# Fitting a nanobody to the helix and strand of HypA

This site on the hydrogenase nickel incorporation protein HypA, from Actinomycetota, poses a mixed chemical problem. A strand offers backbone hydrogen bonds, while the helix beside it sets greasy valines next to acidic side chains. A binder must cover the nonpolar surface without leaving buried charges unpaired.

Target sequence: MHEAHTASDLVRTAGVVALDEGAERVVSLTVRVGSLSHIDPESLRHQIEWHAKGTVVEGARVEVETGPPFSVDEPDRHASEVVLVSVDVGS

Starting nanobody: QVQLVESGGGLVRPGGSLRLSCAASGSILSYNALGWYRQAPGKQRELVARITSDGRANYADSVKGRFTISRDNAKNAVYLQMNSLKPEDTAVYYCNALKRGETNTYYWGQGTQVTVSS

Modelled complex:
Amino acid sequence: MHEAHTASDLVRTAGVVALDEGAERVVSLTVRVGSLSHIDPESLRHQIEWHAKGTVVEGARVEVETGPPFSVDEPDRHASEVVLVSVDVGS
Amino acid sequence: QVQLVESGGGLVRPGGSLRLSCAASGSILSYNALGWYRQAPGKQRELVARITSDGRANYADSVKGRFTISRDNAKNAVYLQMNSLKPEDTAVYYCNALKRGETNTYYWGQGTQVTVSS
Repeated sequence: MHEAHTASDLVRTAGVVALDEGAERVVSLTVRVGSLSHIDPESLRHQIEWHAKGTVVEGARVEVETGPPFSVDEPDRHASEVVLVSVDVGS
Repeated sequence: QVQLVESGGGLVRPGGSLRLSCAASGSILSYNALGWYRQAPGKQRELVARITSDGRANYADSVKGRFTISRDNAKNAVYLQMNSLKPEDTAVYYCNALKRGETNTYYWGQGTQVTVSS
């Protein structure tokens, strides 16, 4: 459920970027899952693939990175978030 | 690993000004364009401003005349000067970098919040 909403937002954002840049499709995208987000990376990947059907994101390679482990010495200010890191577009 | 870190966001009254900064890992000379996107709650992320490596700038219609993008190669940074701010400018602002190759790769930072409110 949480992964489905997040995946839908990521697909929509990647699609807007492709359209703004005049590209025909998204080739790949990389997202980073914060260590405290409680989001399962593999579940997020599958939800992104599901939500990409019928969009310019369909068939794109999805890379999911995990953020750094929680550390009181160097806290990650995005530890509870999912961040769109990069999008590769092509024709 | 490309890292872009935004700063300069905050709370400002309508008509006020803010200057956003973006620090990049690696040389900004390695990118074909640098810029800013923004995303308001419940809305799609939109391009705000972009500056190409030759210094040509482009702006979204909603910010033309009020926002100015610039780059400083010596400081390895890109800036967004935001003047005459309006409540509709409230959003998370993301630094963006474009690297062209066999595919075109767009990178983003994790954002800085700008809030324009009375």

All structures and binding effects here, however plausible, are computed predictions, not measurements. Residues are numbered sequentially along each chain, not by an antibody scheme.

At the start, the binder's N104 and Y106, in the CDR3 loop, and framework W108 pair backbone to backbone with target V89, V87 and V85. Binder Q44, R45 and R50 meet the helix. Each candidate is made from the running best and compared with it.

## The paired strand and the helix's acidic end

Binder Y107, in CDR3, rests against target S86. What impact does Y107→P have on binding strength?

Prediction: Binding strength decreases sharply. No reliable pose emerges. Proline lacks a backbone NH and restricts the chain's shape, which probably disrupts the pairing on either side of it.

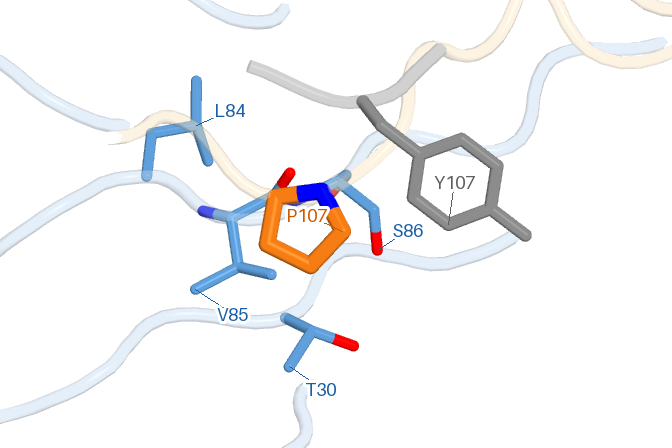
Y107→P overlaid on the earlier pose near target T30, L84, V85 and S86, with the old side chain gray, the new one orange and target residues blue. In every panel, a dashed line is a polar contact in that particular model; only those that persist from model to model count as bonds in the text.

Binder Y106 lies against target V17 and E21, hydrogen-bonds to E21 and pairs with the V87 backbone. Is the Y106→R variant a stronger binder?

Prediction: No, it is expected to be much weaker. Its placement is uncertain. Arginine could in principle pair with glutamate, but its charged, flexible side chain may be a poor cover for target V17.

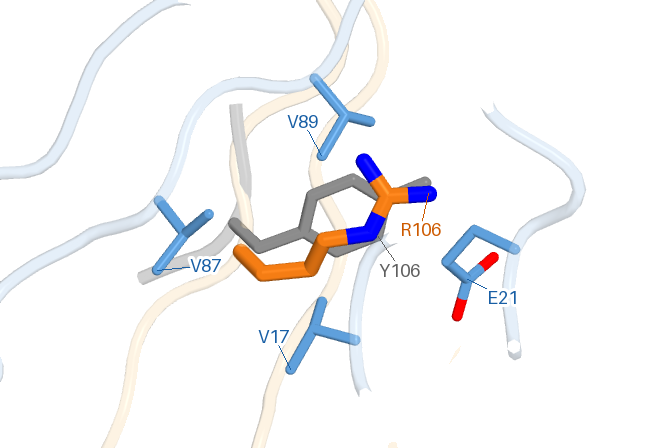
Y106→R with target V17, E21, V87 and V89.

Binder R50, in CDR2, forms a salt bridge with target E21. Is R50→V a good or a bad idea for binding?

Prediction: A bad idea; modelled binding drops. There is no dependable pose to inspect, but a short, neutral valine cannot offset the target's negative charge, which may account for the loss.

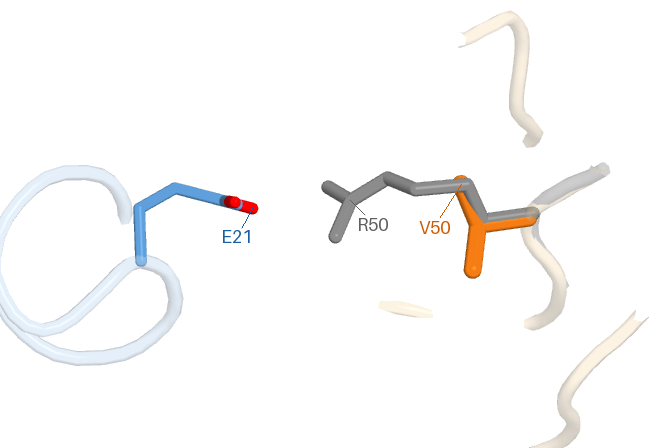
R50→V overlaid on the earlier pose, with target E21.

Binder R50 still pairs with target E21, and binder Y107 covers target S86. How would you characterise the outcome of R50→M + Y107→H?

Prediction: Impaired binding. The complex has no well-defined arrangement. Methionine offers length without charge, so the cause may be the same as with valine, though the histidine's share cannot be separated.

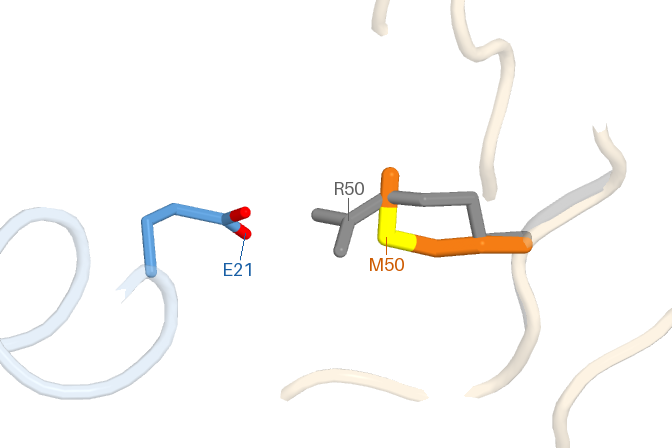
R50→M overlaid on the earlier pose, with target E21.

Binder N104 pairs with the backbone of target V89, while binder Y107 sits on target S86. What does N104→S + Y107→N do to binding strength?

Prediction: Binding strength increases greatly, and both mutations enter the running best. Binder S104 keeps the backbone bond and also touches and hydrogen-bonds to target E21, while binder N107 only grazes target V85 and S86. Binder Y37, Q39 and L98 gain contacts with target D20, D9 and E21, respectively. The binder's R50 salt bridge goes, as does the packing of its T103 and W108 on target V27 and V87. Serine's small hydroxyl plausibly suits the space beside the glutamate, but neither mutation is tested alone.

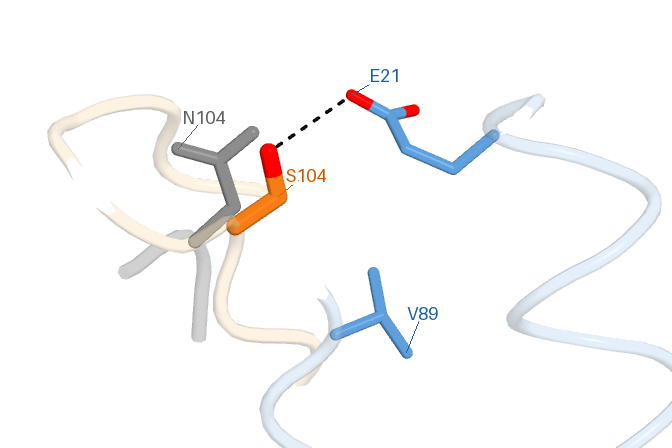
N104→S with target E21 and V89.

## The CDR3 turn and CDR2

Binder T103 now only brushes target V27, D88 and V89. Does T103→I make a stronger binder?

Prediction: No, a far weaker one is expected. The candidate cannot be placed with confidence. Isoleucine trades a hydroxyl for nonpolar bulk, but threonine's faint contacts do not explain so large a loss.

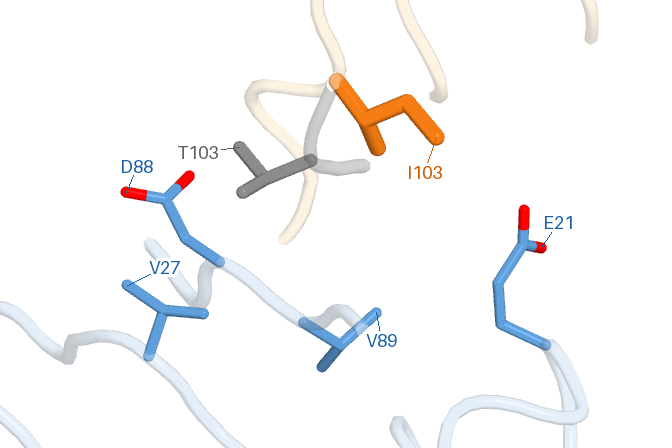
T103→I overlaid on the earlier pose, with target E21, V27, D88 and V89.

Binder D54, in CDR2, makes no lasting contact with the target. Good idea or bad idea: D54→G?

Prediction: Bad idea; computed affinity falls. Glycine makes no lasting contact either. Binder T103 regains target V27, while binder Y37 loses its packing on target D20. The effect is presumably indirect, perhaps through a looser loop.

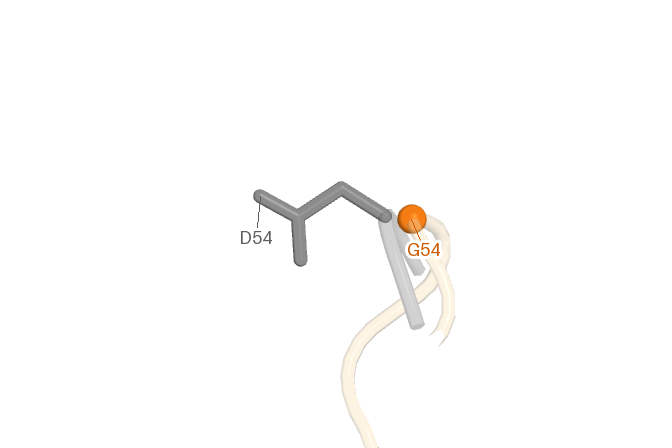
D54→G, with no target residue close enough to draw.

Binder R50 now just skims target D20, and binder S104 bonds to target E21 and the V89 backbone. What is the binding outcome of R50→K + S104→P?

Prediction: Severely impaired binding. No trustworthy pose results. Lysine keeps the charge, whereas proline removes both a hydroxyl and a backbone NH. That makes proline the likelier cause, although the pair does not prove it.

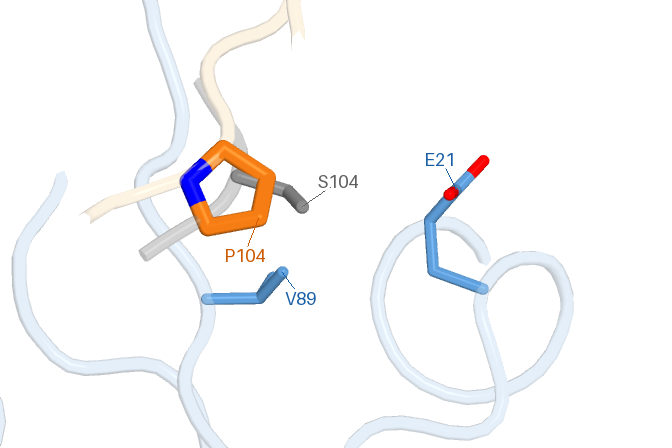
S104→P with target E21 and V89.

## The two faces of the CDR3 strand

Binder N107 makes only glancing contact with target V85 and S86. How does N107→W affect binding strength?

Prediction: Binding strength increases, and W107 joins the running best. The tryptophan lies against target S86, and binder W108 recovers target V87. Binder Y37 loses its contacts with target D20, and binder Q44 leaves target V16. The broad ring probably covers the strand more fully than asparagine can.

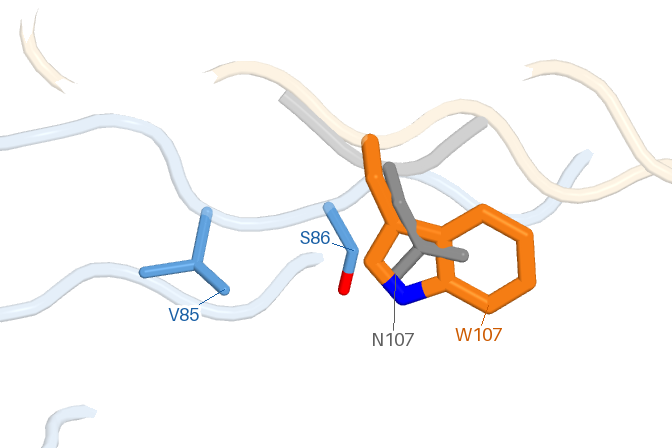
N107→W with target V85 and S86.

Binder Y106 covers target V17 and E21, with hydrogen bonds to E21 and the V87 backbone. Is the Y106→L variant a stronger binder?

Prediction: No, it is modelled as much weaker. Leucine preserves the packing and backbone pairing but cannot hydrogen-bond to target E21. The bond from binder Q39 to target D9 also disappears. In this setting, those polar losses seem to go uncompensated.

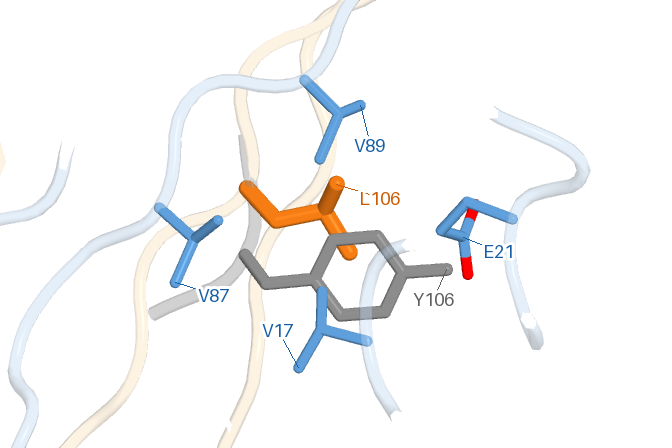
Y106→L with target V17, E21, V87 and V89.

Binder E102, in CDR3, has no persistent partner on the target. Is E102→M a good or a bad idea?

Prediction: Neither, really. Modelled binding holds steady, and the running best keeps E102. Methionine finds no partner either, which probably explains why removing the charge matters so little.

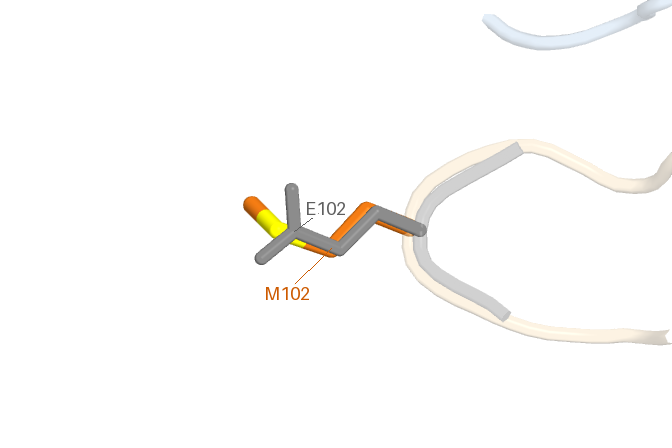
E102→M, with no target residue close enough to draw.

Binder D54 stands clear of the target, while binder Y106 engages target V17, E21 and V87. How would you characterise binding after D54→G + Y106→L?

Prediction: Greatly impaired binding. Leucine again keeps the packing and backbone bond, but hydrogen bonds to target E21 and D9 are lost. Binder G54 stays out of contact. The salt bridge from binder R50 to target E21 returns, apparently too little to offset two mutations that each hurt alone.

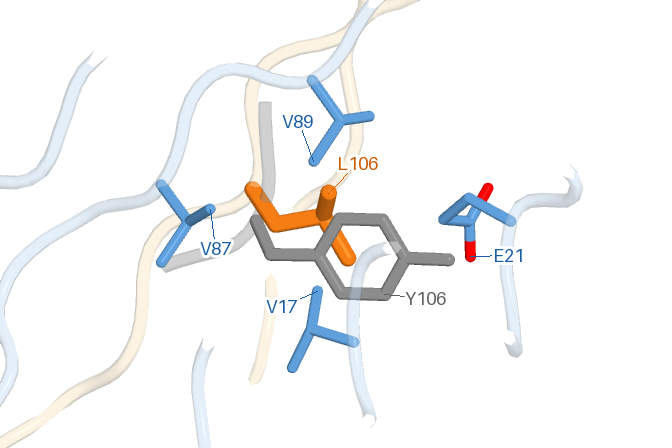
Y106→L in the double mutant, with target V17, E21, V87 and V89.

Binder T105 touches target D88 and hydrogen-bonds to it. What is the impact of T105→P?

Prediction: Binding strength decreases steeply. The pose is unresolved. Proline removes a hydroxyl suited to aspartate and probably distorts the paired strand, as suspected at binder position 107.

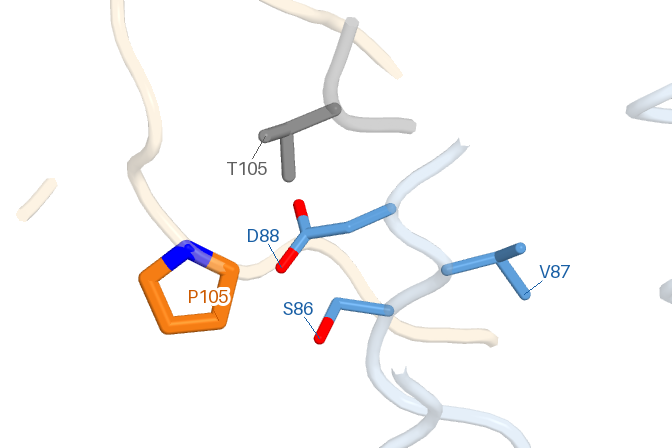
T105→P overlaid on the earlier pose, with target S86, V87 and D88.

## The seam between helix and strand

Binder Y31, in CDR1, has no stable target contact. Binder T103 grazes target V27, D88 and V89, and binder Y106 meets target V17, E21 and V87. Is Y31→F + T103→I + Y106→L a stronger binder?

Prediction: Yes, it is expected to be stronger, and all three mutations enter the running best. Binder F31 remains out of contact, I103 settles against target D88, and binder L106 keeps the packing and backbone bond. Target E21 loses its hydrogen bond from tyrosine but regains the salt bridge with binder R50, and this time the bond to target D9 survives.

Keeping both polar links may make leucine acceptable. Yet T103→I and Y106→L each caused large predicted losses in earlier candidates, and Y31→F is never tested alone, so the gain belongs to the combination.

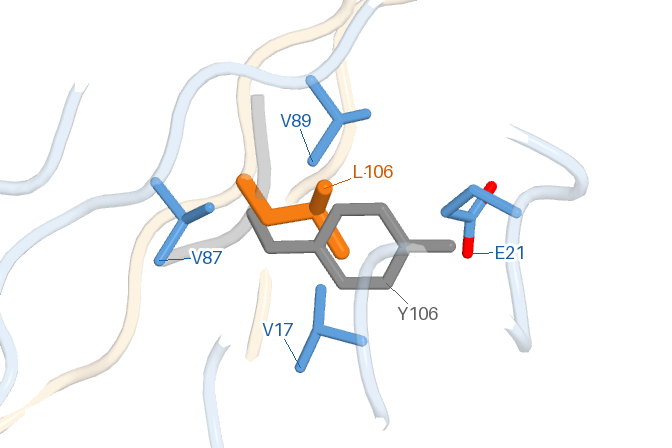
Y106→L in the triple mutant, with target V17, E21, V87 and V89.

Binder T105 bonds to target D88, binder L106 meets target V17, E21 and V87, and binder W107 covers target S86. Good idea or bad idea: T105→I + L106→V + W107→I?

Prediction: Bad idea; computed binding drops heavily. The nanobody adopts a different pose. Its I105 touches target T13, its V106 lies against target F70 and V85 and pairs with the L84 backbone, and its I107 has no steady partner. These branched residues generally favor strands, but losing the hydroxyl and the ring may remove what holds this strand in register.

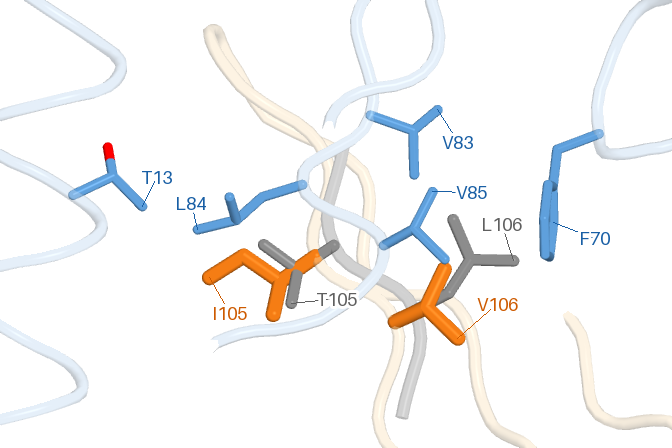
L106→V and T105→I, with the old binder overlaid on the new pose near target T13, F70, V83, L84 and V85.

Binder A57, in CDR2, has no regular target contact, whereas binder L106 and W107 span target V17, E21, S86 and V87. What outcome follows A57→T + L106→H + W107→Y?

Prediction: Impaired binding. Histidine keeps leucine's contacts and adds a hydrogen bond to target E21, tyrosine still covers target S86, and threonine stays clear. However, binder W108 loses its packing on target S86 and V87. That loss may outweigh the new bond, though no single mutation can be blamed.

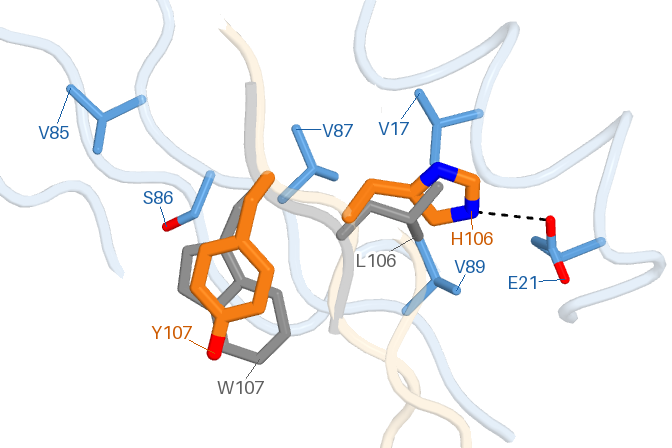
L106→H and W107→Y with target V17, E21, V85, S86, V87 and V89.

Binder D54 remains off the interface, binder L106 contacts target V17, E21 and V87, and binder W107 rests on target S86. How does D54→G + L106→Y + W107→Y change binding strength?

Prediction: Binding strength decreases greatly. Both tyrosines keep the existing contacts, binder Y106 restores the hydrogen bond to target E21, and glycine finds no partner. But binder R50 loses its salt bridge, and binder W108 again comes away from target S86 and V87. Both candidates carrying W107→Y lose that packing, hinting that one tryptophan supports its neighbor. D54→G may also contribute.

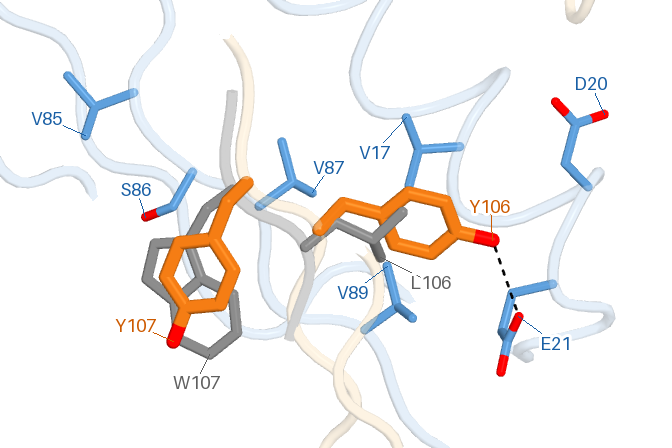
L106→Y and W107→Y with target V17, D20, E21, V85, S86, V87 and V89.

## The whole interface

The overall best carries Y31→F + T103→I + N104→S + Y106→L + Y107→W. It is predicted to bind far better than the start, with a confidently modelled interface.

Final sequence: QVQLVESGGGLVRPGGSLRLSCAASGSILSFNALGWYRQAPGKQRELVARITSDGRANYADSVKGRFTISRDNAKNAVYLQMNSLKPEDTAVYYCNALKRGEISTLWWGQGTQVTVSS

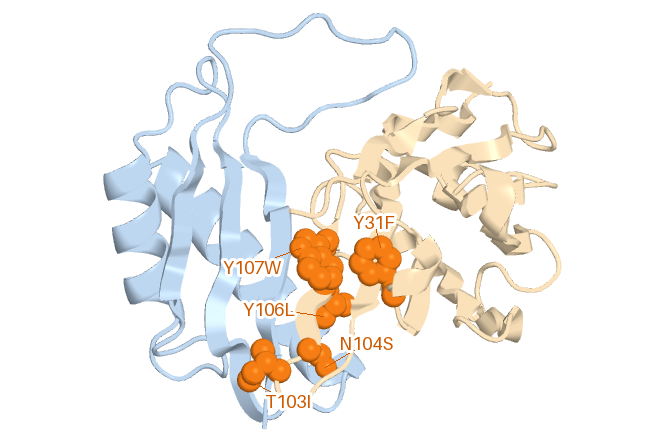
The final complex, with the target pale blue, the binder pale orange and side chains that differ from the start as orange spheres.

The predictions favor a binder strand whose positions 104, 106 and 108 pair with the backbone of target V89, V87 and V85. Along it, they favor a small serine at 104, a threonine at 105 bonding to target D88, and tryptophans at 107, over target S86, and 108, bridging helix and strand. Binder 106 needs to cover target V17, with the choice depending on context: tyrosine beats leucine as a single change, while leucine succeeds alongside binder F31 and I103.

On the helix, the favored design gives target E21 positive partners in binder R50 and R100, with binder L98 packed alongside. Binder Q39 hydrogen-bonds to target D9, and binder Q44 and R45 cover target R12, T13 and V16.

The predictions argue against proline in the pairing strand, arginine at binder 106, neutral replacements for binder R50, glycine at binder 54, and a run of isoleucine and valine across binder 105 to 107. They also favor judging mutations together, since one that hurts alone can belong to a better combination.